Client: How can a nanobody grip a helical surface where acidic and basic side chains lie among greasy ones? The target is the diversity-generating retroelement protein Avd, from a Candidatus Brocadiia bacterium.

Target sequence: MSEDLPVLNAWSDFLDWFFDTLDRFPKKVRFTLTTRLLNLSLDVLEDLIDAKYTSKQEKVLLLNAANRKIEKLRVLSRLCLKKQIFQPRDYERMAKELQFAGAQVGGWLKEAKQKI

Starting nanobody: QVQLQESGGGLVQAGGSLRLSCAASGGTFSKYHMGWFRQAPGKEREFVAASTGSGSFTYYADSVRGRFTISRDNAKNTVYLEMNSLKPEDTAVYYCAAAEAGFLLSLLRGGGDFWGQGTQVTVSS

In silico complex, binder last:
């Protein structure tokens, strides 16, 4: 399967679930943790969209930025588990999906470097 | 709690065709991405094909692209795998898998939430 096609579709699929999940976060974290998670997740979407339409070297930079943001989401989701904001099942599913998303972006990044 | 049951496996000659079915019960079927995996003896289970919950997107392993077709009928809660131009290397136990919407990559990478018991496909040379 193409490395770049599944990741954009998969990220959009993940965001549907993630936005519903964030909407259920406690009000006490609305302007801190919830806002940060929301912005990171949207920034990843924007990076992936931009990477699709940019030049080879810019594409590499955008994909690296997306991967770093995915890792930030993984770390922050672990904090959400520690603070009992995430149910353990939701955390486990999210952590696995994010790991696979990072791997898929990494594959796209490898392909993009070959075309430079 | 989604339960998956595969059917349609059997013995077929190389070059032949076979259609697998996977019936799902429990949950809202259209909210699940569905996939097919296979495992030959002594080998790791590998991805074959997947269809998103709406059926709008399908994904195929390179080894089956152009020969296999995944489809789904959300009214019947069933996903299908039509296998054409079968080769002896297609011999395996075929498993149906499901992942909830939001977890497409988990499905594609072999991390489905629910699994069927499998159906044997044997392709003779």
């Amino acid at each position: 399967m193409s490395e770049d096609l599944p990741v954009l579709n998969a990220w959009s699929d993940f965001l549907d679930w993630f936005f519903d999940t964030l909407d259920r976060f406690p009000k006490k974290v609305r302007f801190t943790l919830t806002t940060r998670l929301l912005n990171l997740s949207l920034d990843v979407l924007e990076d992936l969209i931009d990477a699709k339409y940019t030049s080879k070297q810019e594409k590499v930079l955008l994909l690296n930025a997306a991967n770093r943001k995915i890792e930030k989401l993984r770390v922050l989701s672990r904090l959400c588990l520690k603070k009992q904001i995430f149910q353990p099942r939701d955390y486990e599913r999210m952590a696995k999906e994010l790991q696979f998303a990072g791997a898929q972006v990494g594959g796209w990044l490898k392909e993009a470097k070959q075309k430079i | 709690q989604v339960q998956l049951q595969e059917s349609g496996g059997g013995l077929v000659q190389a070059g032949g065709s076979l259609r697998l079915s996977c019936a799902a019960s429990g949950g809202t079927f259209s909210k699940y991405h569905m996939g097919w995996f296979r495992q030959a003896p002594g080998k790791e289970r590998e991805f074959v094909a997947a269809s998103t919950g709406s059926g709008s997107f399908t994904y195929y392993a390179d080894s089956v692209r152009g020969r296999f077709t995944i489809s789904r009928d959300n009214a019947k809660n069933t996903v299908y795998l039509e296998m054409n131009s079968l080769k002896p290397e297609d011999t395996a136990v075929y498993y149906c898998a499901a992942a909830e919407a939001g977890f497409l990559l988990s499905l594609l990478r072999g991390g489905g939430d629910f699994w069927g018991q499998g159906t044997q496909v044997t392709v003779s040379s």

Consultant: It has to cover nonpolar surface while giving partners to the polar groups it takes away from water. All structures and outcomes here come from computation rather than experiment. Numbering is sequential along each chain.

The starting binder relies mostly on CDR3, whose backbone hydrogen-bonds to the target's Asp13 and Glu97 while its side chains lie against the surrounding helices. CDR1 also reaches target Asp13, and CDR2 meets target Pro6 and Asn9.

Client: The first trial changes the binder's alanine 101 to valine, in CDR3. What happens?

Consultant: Predicted affinity increases. Alanine only grazes the target's Asp13 and Trp17, whereas valine rests against its Asp16. Binder Leu104 gains contact with target Asp13, though binder Tyr59 leaves target Pro6. A little more bulk probably improves the fit, and this becomes the parent sequence.

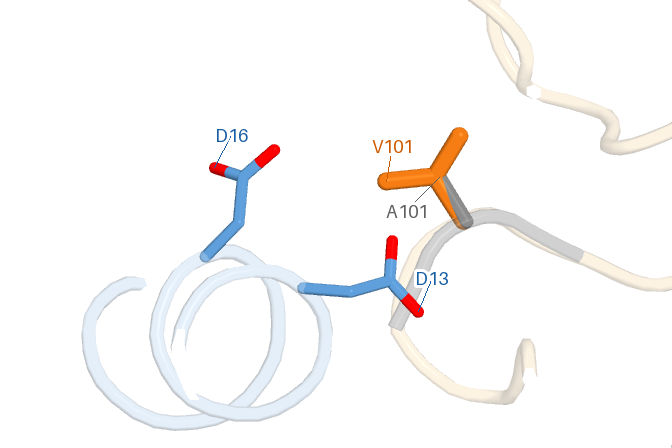
Alanine 101 to valine near target Asp13 and Asp16, with the old side chain gray, the new one orange and target residues blue. Dashes in these pictures mark polar contacts in a single prediction; the text goes by what most predictions agree on, which may be fewer bonds.

Client: What about glycine 102 to aspartate with leucine 105 to serine, both in CDR3?

Consultant: The pair is predicted to be strongly deleterious, and no reliable pose emerges. In the parent sequence, Gly102's backbone bonds to target Asp13, and Leu105 covers target Ala10, Phe100 and Ala101. Aspartate could repel Asp13, while serine offers little nonpolar surface. Either might be responsible.

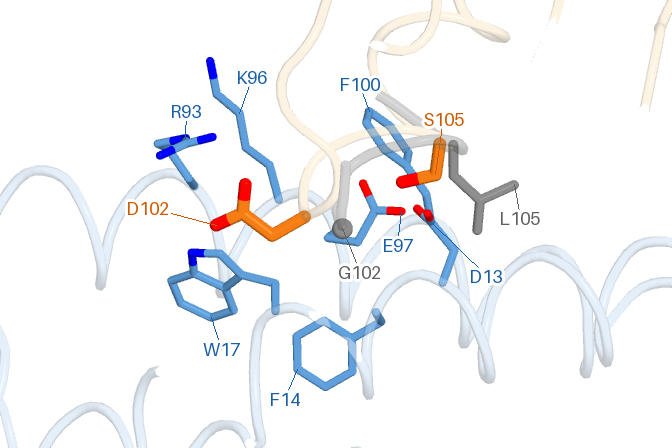
Glycine 102 to aspartate and leucine 105 to serine, overlaid on the parent's pose, with target Asp13, Glu97 and Phe100.

Client: And phenylalanine 103 to tyrosine, in the same loop?

Consultant: Predicted affinity decreases sharply, leaving no dependable model of the complex. The binder's phenylalanine sits against the target's Trp17, Arg93 and Glu97. Tyrosine adds only a hydroxyl, which suggests that this spot lacks room or a partner for a polar tip.

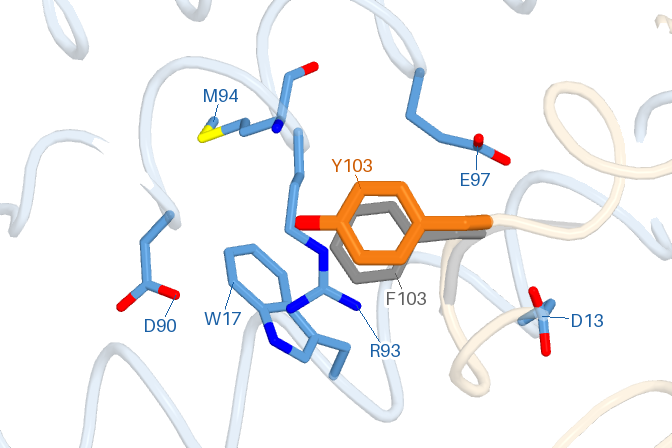
Phenylalanine 103 to tyrosine, overlaid on the parent's pose, among target Trp17, Arg93, Met94 and Glu97.

Client: Next come phenylalanine 57 to leucine in CDR2, with valine 101 to isoleucine and leucine 105 to phenylalanine in CDR3.

Consultant: Together they are predicted to be beneficial. Binder Phe105 keeps leucine's contacts and extends to target Val7 and Trp11. Binder Leu57 still meets target Asn9, while Ile101 only brushes target Asp13 and Asp16. The binder's Tyr59 returns to target Pro6, and its Arg109 bonds to target Gln104. The ring's reach is a plausible cause, though this trial cannot separate the mutations. All three enter the parent sequence.

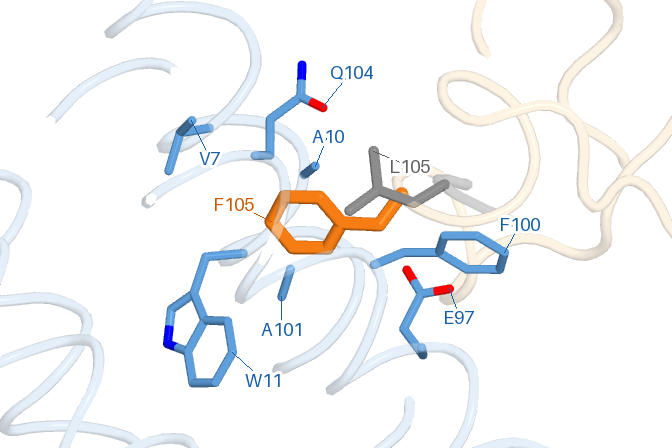
Leucine 105 to phenylalanine, with target Val7, Ala10, Trp11 and Phe100.

Client: How does the binder's phenylalanine 103 to arginine fare?

Consultant: It is predicted to be highly deleterious. The binder adopts a different pose, with the backbone of Arg103 bonding to target Asp20 instead of Asp13, and the packing against target Trp17, Arg93 and Glu97 is gone. As with tyrosine, a polar end seems a poor substitute for the plain ring.

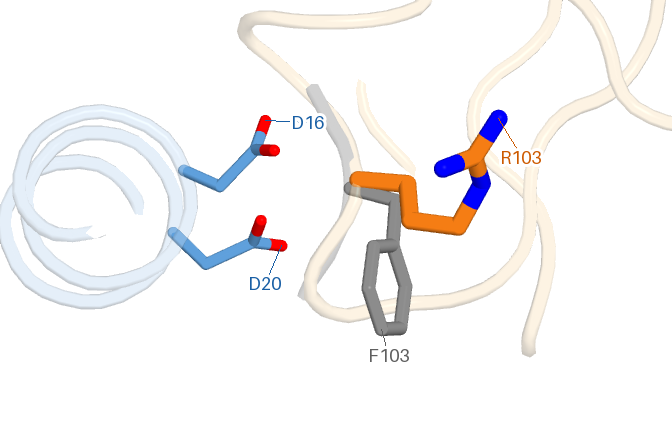
Phenylalanine 103 to arginine, with the old binder laid onto the new pose, near target Asp16 and Asp20.

Client: Suppose isoleucine 101 returns to valine, alongside arginine 109 to serine in CDR3.

Consultant: Predicted affinity increases, and the parent sequence takes both. Binder Ser109 touches target Phe100 and bonds to target Gln104, just as arginine does. Binder Val101, like isoleucine, has only glancing contact with target Asp13. These contacts do not explain the gain.

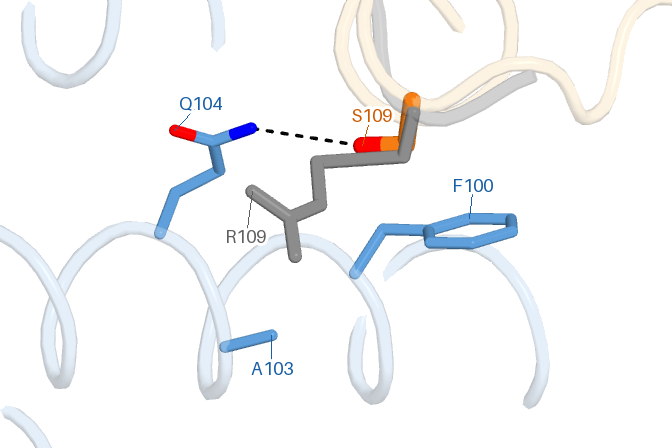
Arginine 109 to serine beside target Phe100, Ala103 and Gln104.

Client: What of glutamate 100 to aspartate, leucine 104 to valine and serine 106 to glycine, all in CDR3?

Consultant: There is a large decrease in predicted affinity, with no trustworthy pose. In the parent sequence, Glu100 forms salt bridges with target Arg89 and Arg93, Leu104 lies on target Ala10 and Asp13, and Ser106 bonds to target Glu97. Each replacement is shorter and may fall short of its partners, but their effects cannot be separated.

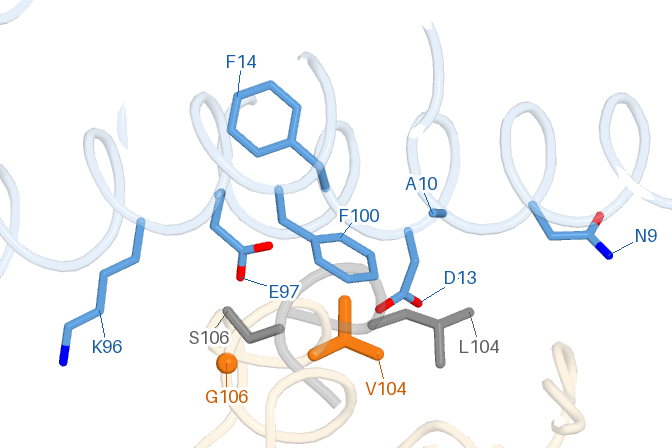
Leucine 104 to valine and serine 106 to glycine, near target Ala10, Asp13, Glu97 and Phe100.

Client: Now take leucine 57 back to phenylalanine, with leucine 108 to phenylalanine and glycine 111 to aspartate in CDR3.

Consultant: This set is predicted to be beneficial and becomes the parent sequence. Binder Phe108 settles onto target Pro6, which leucine hardly reaches. Binder Asp111 trades glycine's backbone bond to target Lys96 for a salt bridge, and packs against that lysine and target Phe100. Binder Phe57 loosens its contact with target Asn9. A ring on proline and a pairing of opposite charges are both plausible contributors.

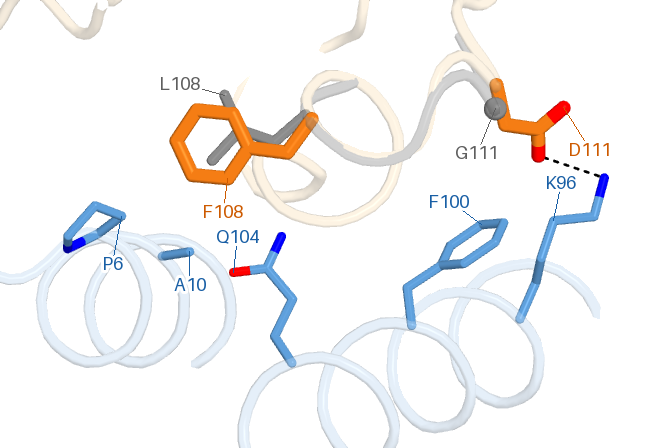
Glycine 111 to aspartate and leucine 108 to phenylalanine, with target Pro6, Lys96 and Phe100.

Client: What does the binder's phenylalanine 105 to leucine do by itself?

Consultant: Predicted affinity decreases. Leucine keeps the other contacts but no longer reaches target Val7 and Trp11. Binder Phe108 also loses target Pro6, and binder Asp113 loses a salt bridge to target Arg93. This isolates a benefit of Phe105, probably from filling the nonpolar patch and steadying the loop.

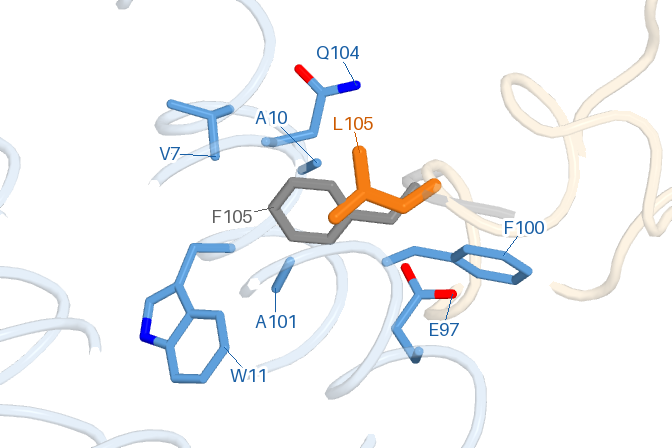
Phenylalanine 105 to leucine, with target Val7, Ala10, Trp11 and Phe100.

Client: And the binder's leucine 104 to methionine?

Consultant: That is predicted to be neutral. Methionine lies on target Ala10 and Asp13 and preserves the backbone bonds to target Asp13 and Glu97. A flexible nonpolar chain of similar size apparently does the same job. The parent sequence keeps leucine.

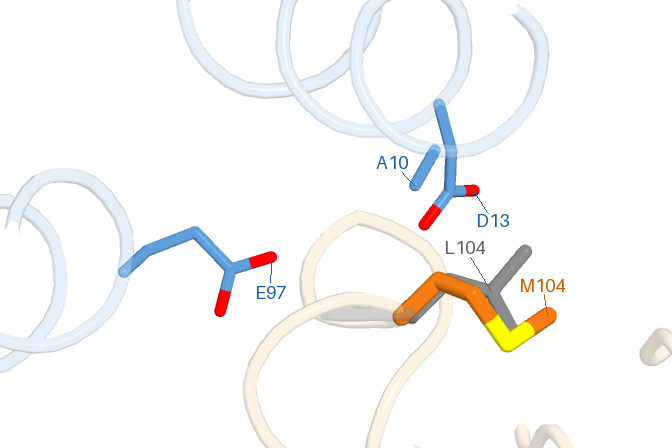
Leucine 104 to methionine beside target Ala10, Asp13 and Glu97.

Client: Consider phenylalanine 103 to serine, phenylalanine 105 to leucine and phenylalanine 108 to leucine in CDR3.

Consultant: Predicted affinity decreases steeply, and the binder finds no convincing placement. The mutations remove the rings that cover target Trp17, Trp11 and Pro6, respectively. Leu105 alone is milder, so the other mutations probably add to the damage.

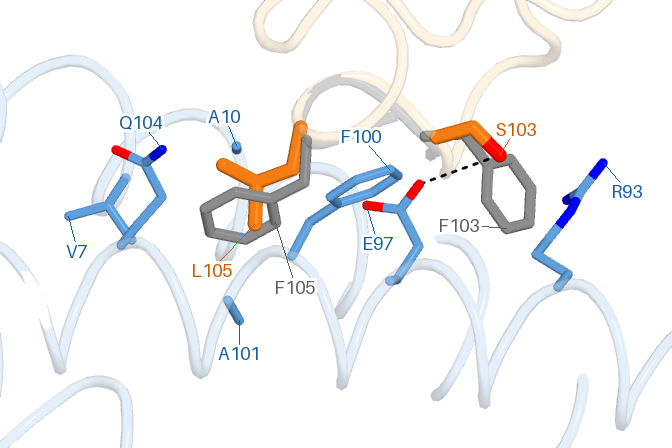
Phenylalanine 105 to leucine and phenylalanine 103 to serine, with target Val7, Ala10, Arg93 and Phe100.

Client: How about valine 101 to proline, phenylalanine 105 to leucine and serine 109 to phenylalanine in that loop?

Consultant: The combination is predicted to be severely deleterious, and the pose shifts. Binder Phe109 adds target Ala103 and Gln104 to serine's contact with Phe100, but binder Leu105 loses target Val7, Trp11 and its packing on Glu97. Binder Phe108 leaves target Pro6. Binder Pro101, like valine, hardly touches the target. Proline's rigidity or the new ring's bulk may displace the loop.

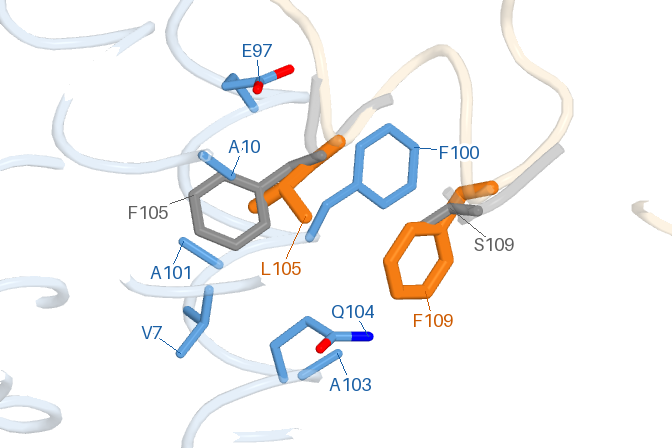
Phenylalanine 105 to leucine and serine 109 to phenylalanine, with target Val7, Phe100, Ala103 and Gln104.

Client: What follows from tyrosine 59 to aspartate in CDR2, with leucine 104 to asparagine and phenylalanine 108 to methionine in CDR3?

Consultant: Predicted affinity decreases greatly, and the placement is uncertain. The parent's Tyr59 and Phe108 both rest on target Pro6, and Tyr59 bonds to target Asn9. Losing those rings while putting a polar amide against target Ala10 plausibly undermines the packing.

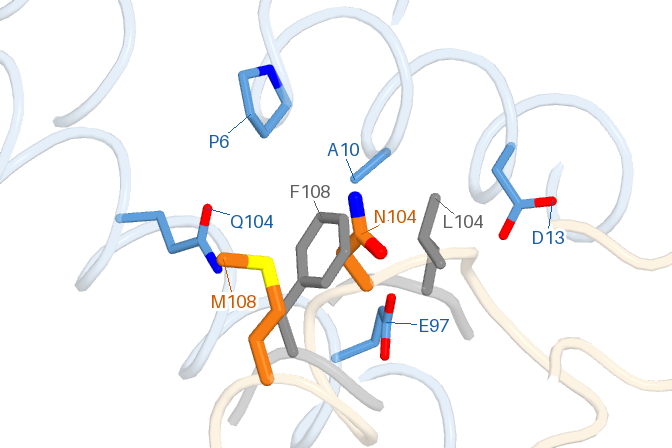
Phenylalanine 108 to methionine and leucine 104 to asparagine, overlaid on the parent's pose, with target Pro6, Ala10 and Asp13.

Client: And histidine 33 to arginine in CDR1, with tyrosine 59 to lysine and phenylalanine 103 to aspartate?

Consultant: These are predicted to be strongly deleterious, with no credible pose. The parent's His33 bonds to and packs against target Asp13, a fit that the longer arginine may not reproduce. Lysine removes the binder's ring from target Pro6, and aspartate would put a negative charge near target Glu97. No single mutation can be blamed.

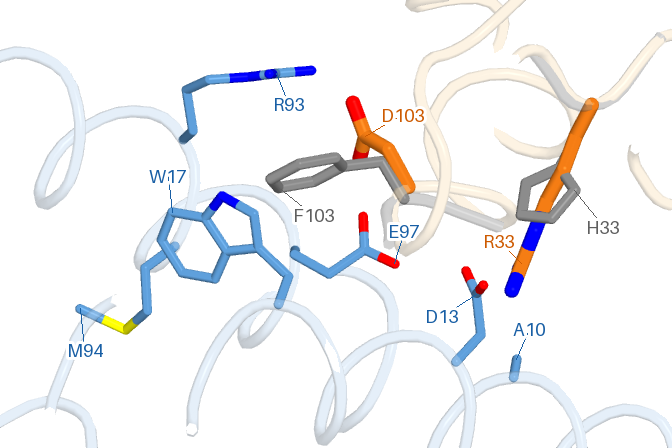
Phenylalanine 103 to aspartate and histidine 33 to arginine, overlaid on the parent's pose, with target Asp13, Trp17 and Glu97.

Client: What about phenylalanine 105 to asparagine with aspartate 111 to tyrosine in CDR3?

Consultant: A large decrease in predicted affinity follows, and no pose is well supported. Asparagine is small and polar for the patch around target Val7, Ala10 and Trp11, while tyrosine cannot supply aspartate's salt bridge to target Lys96. Both losses may matter.

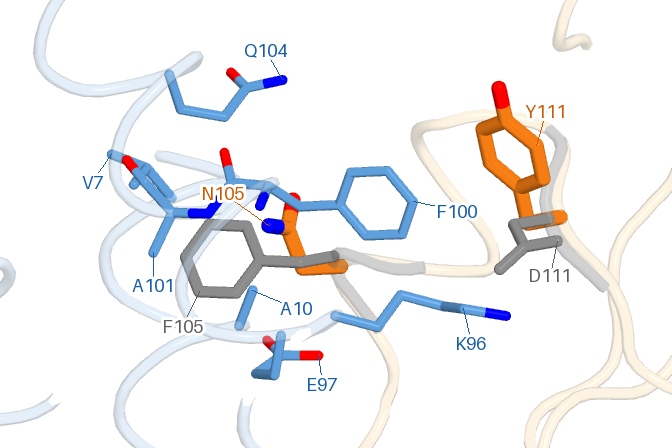
Phenylalanine 105 to asparagine and aspartate 111 to tyrosine, with target Val7, Ala10, Lys96 and Phe100.

Client: Take threonine 58 to asparagine in CDR2, with glycine 102 to lysine and leucine 104 to lysine in CDR3.

Consultant: They are predicted to be very deleterious, leaving the binding mode unresolved. The parent's Thr58 has no consistent target contact, but Gly102 and Leu104 bond to target Asp13 through their backbones. Although lysines might seem to suit that acid, long charged chains may not fit where the loop lies so close.

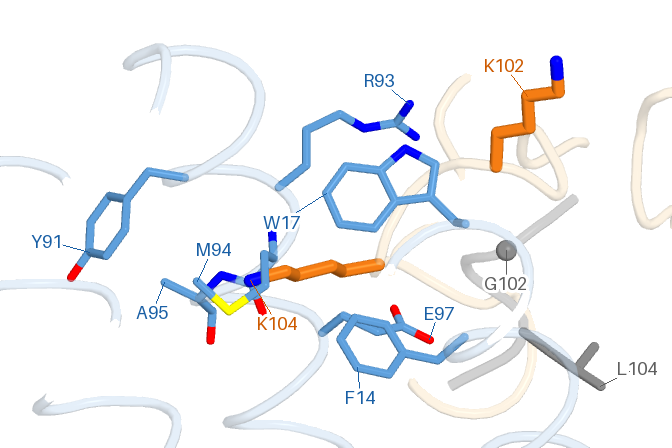
Leucine 104 to lysine and glycine 102 to lysine, overlaid on the parent's pose, with target Phe14, Trp17, Arg93 and Glu97.

Client: And the binder's phenylalanine 105 to leucine with serine 106 to glycine?

Consultant: Predicted affinity decreases sharply. Leucine again gives up target Val7 and Trp11. Glycine retains the backbone bond to target Glu97 but loses serine's side-chain bond to it, along with the contact with target Phe100. The drop exceeds that for Leu105 alone, suggesting that serine helps through its hydroxyl or by keeping the loop less flexible.

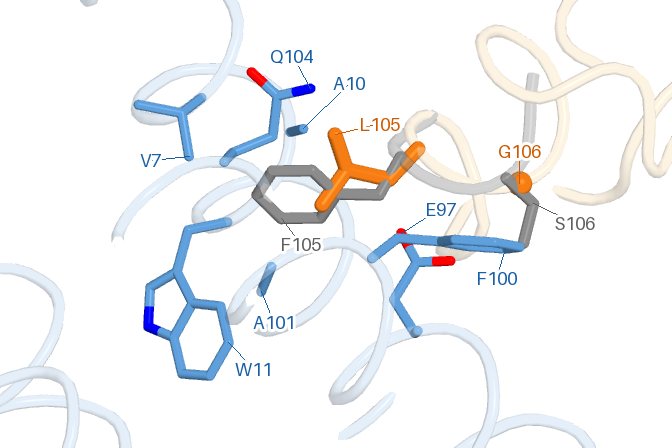
Phenylalanine 105 to leucine and serine 106 to glycine, with target Val7, Trp11, Glu97 and Phe100.

Client: Which design is best overall?

Consultant: The parent sequence from the eighth trial, which has a confidently modelled interface and far higher predicted affinity than the start. It carries alanine 101 to valine, leucine 105 to phenylalanine, leucine 108 to phenylalanine, arginine 109 to serine and glycine 111 to aspartate.

Final sequence: QVQLQESGGGLVQAGGSLRLSCAASGGTFSKYHMGWFRQAPGKEREFVAASTGSGSFTYYADSVRGRFTISRDNAKNTVYLEMNSLKPEDTAVYYCAAAEVGFLFSLFSGDGDFWGQGTQVTVSS

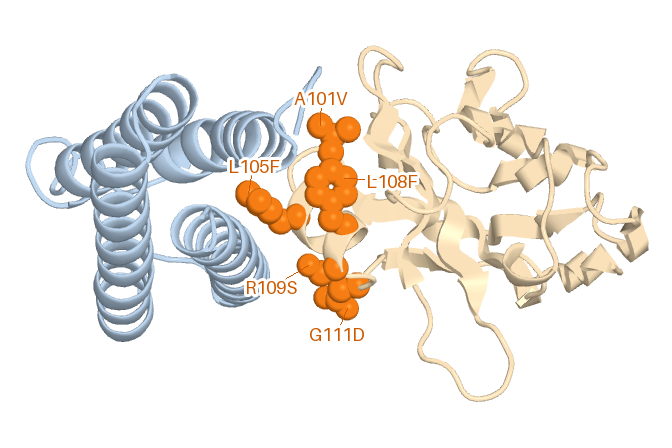
The whole final complex, with the target pale blue, the binder pale orange and side chains that differ from the start as orange spheres.

Client: So what does this target want from a binder?

Consultant: The predictions favor a CDR3 that bonds its backbone to target Asp13 and Glu97 and covers the nearby surface with nonpolar side chains. The clearest preferences are for binder Phe103 against target Trp17, Phe105 reaching target Val7 and Trp11, and Ser106 bonding to target Glu97. Binder position 104 accepts leucine or methionine, and valine is favored over alanine at 101.

Support is less direct, coming from combined mutations and modelled contacts, for the binder's Gly102 and His33 at target Asp13, its Tyr59 and Phe108 at target Pro6, and its Ser109 at target Phe100. The same holds for its acids, with Asp111 facing target Lys96, and Glu100 and Asp113 facing target Arg93.

The predictions argue against a polar tip at binder position 103, a smaller side chain at 105, glycine at 106 and, more tentatively, charged or polar replacements at 102 and 104.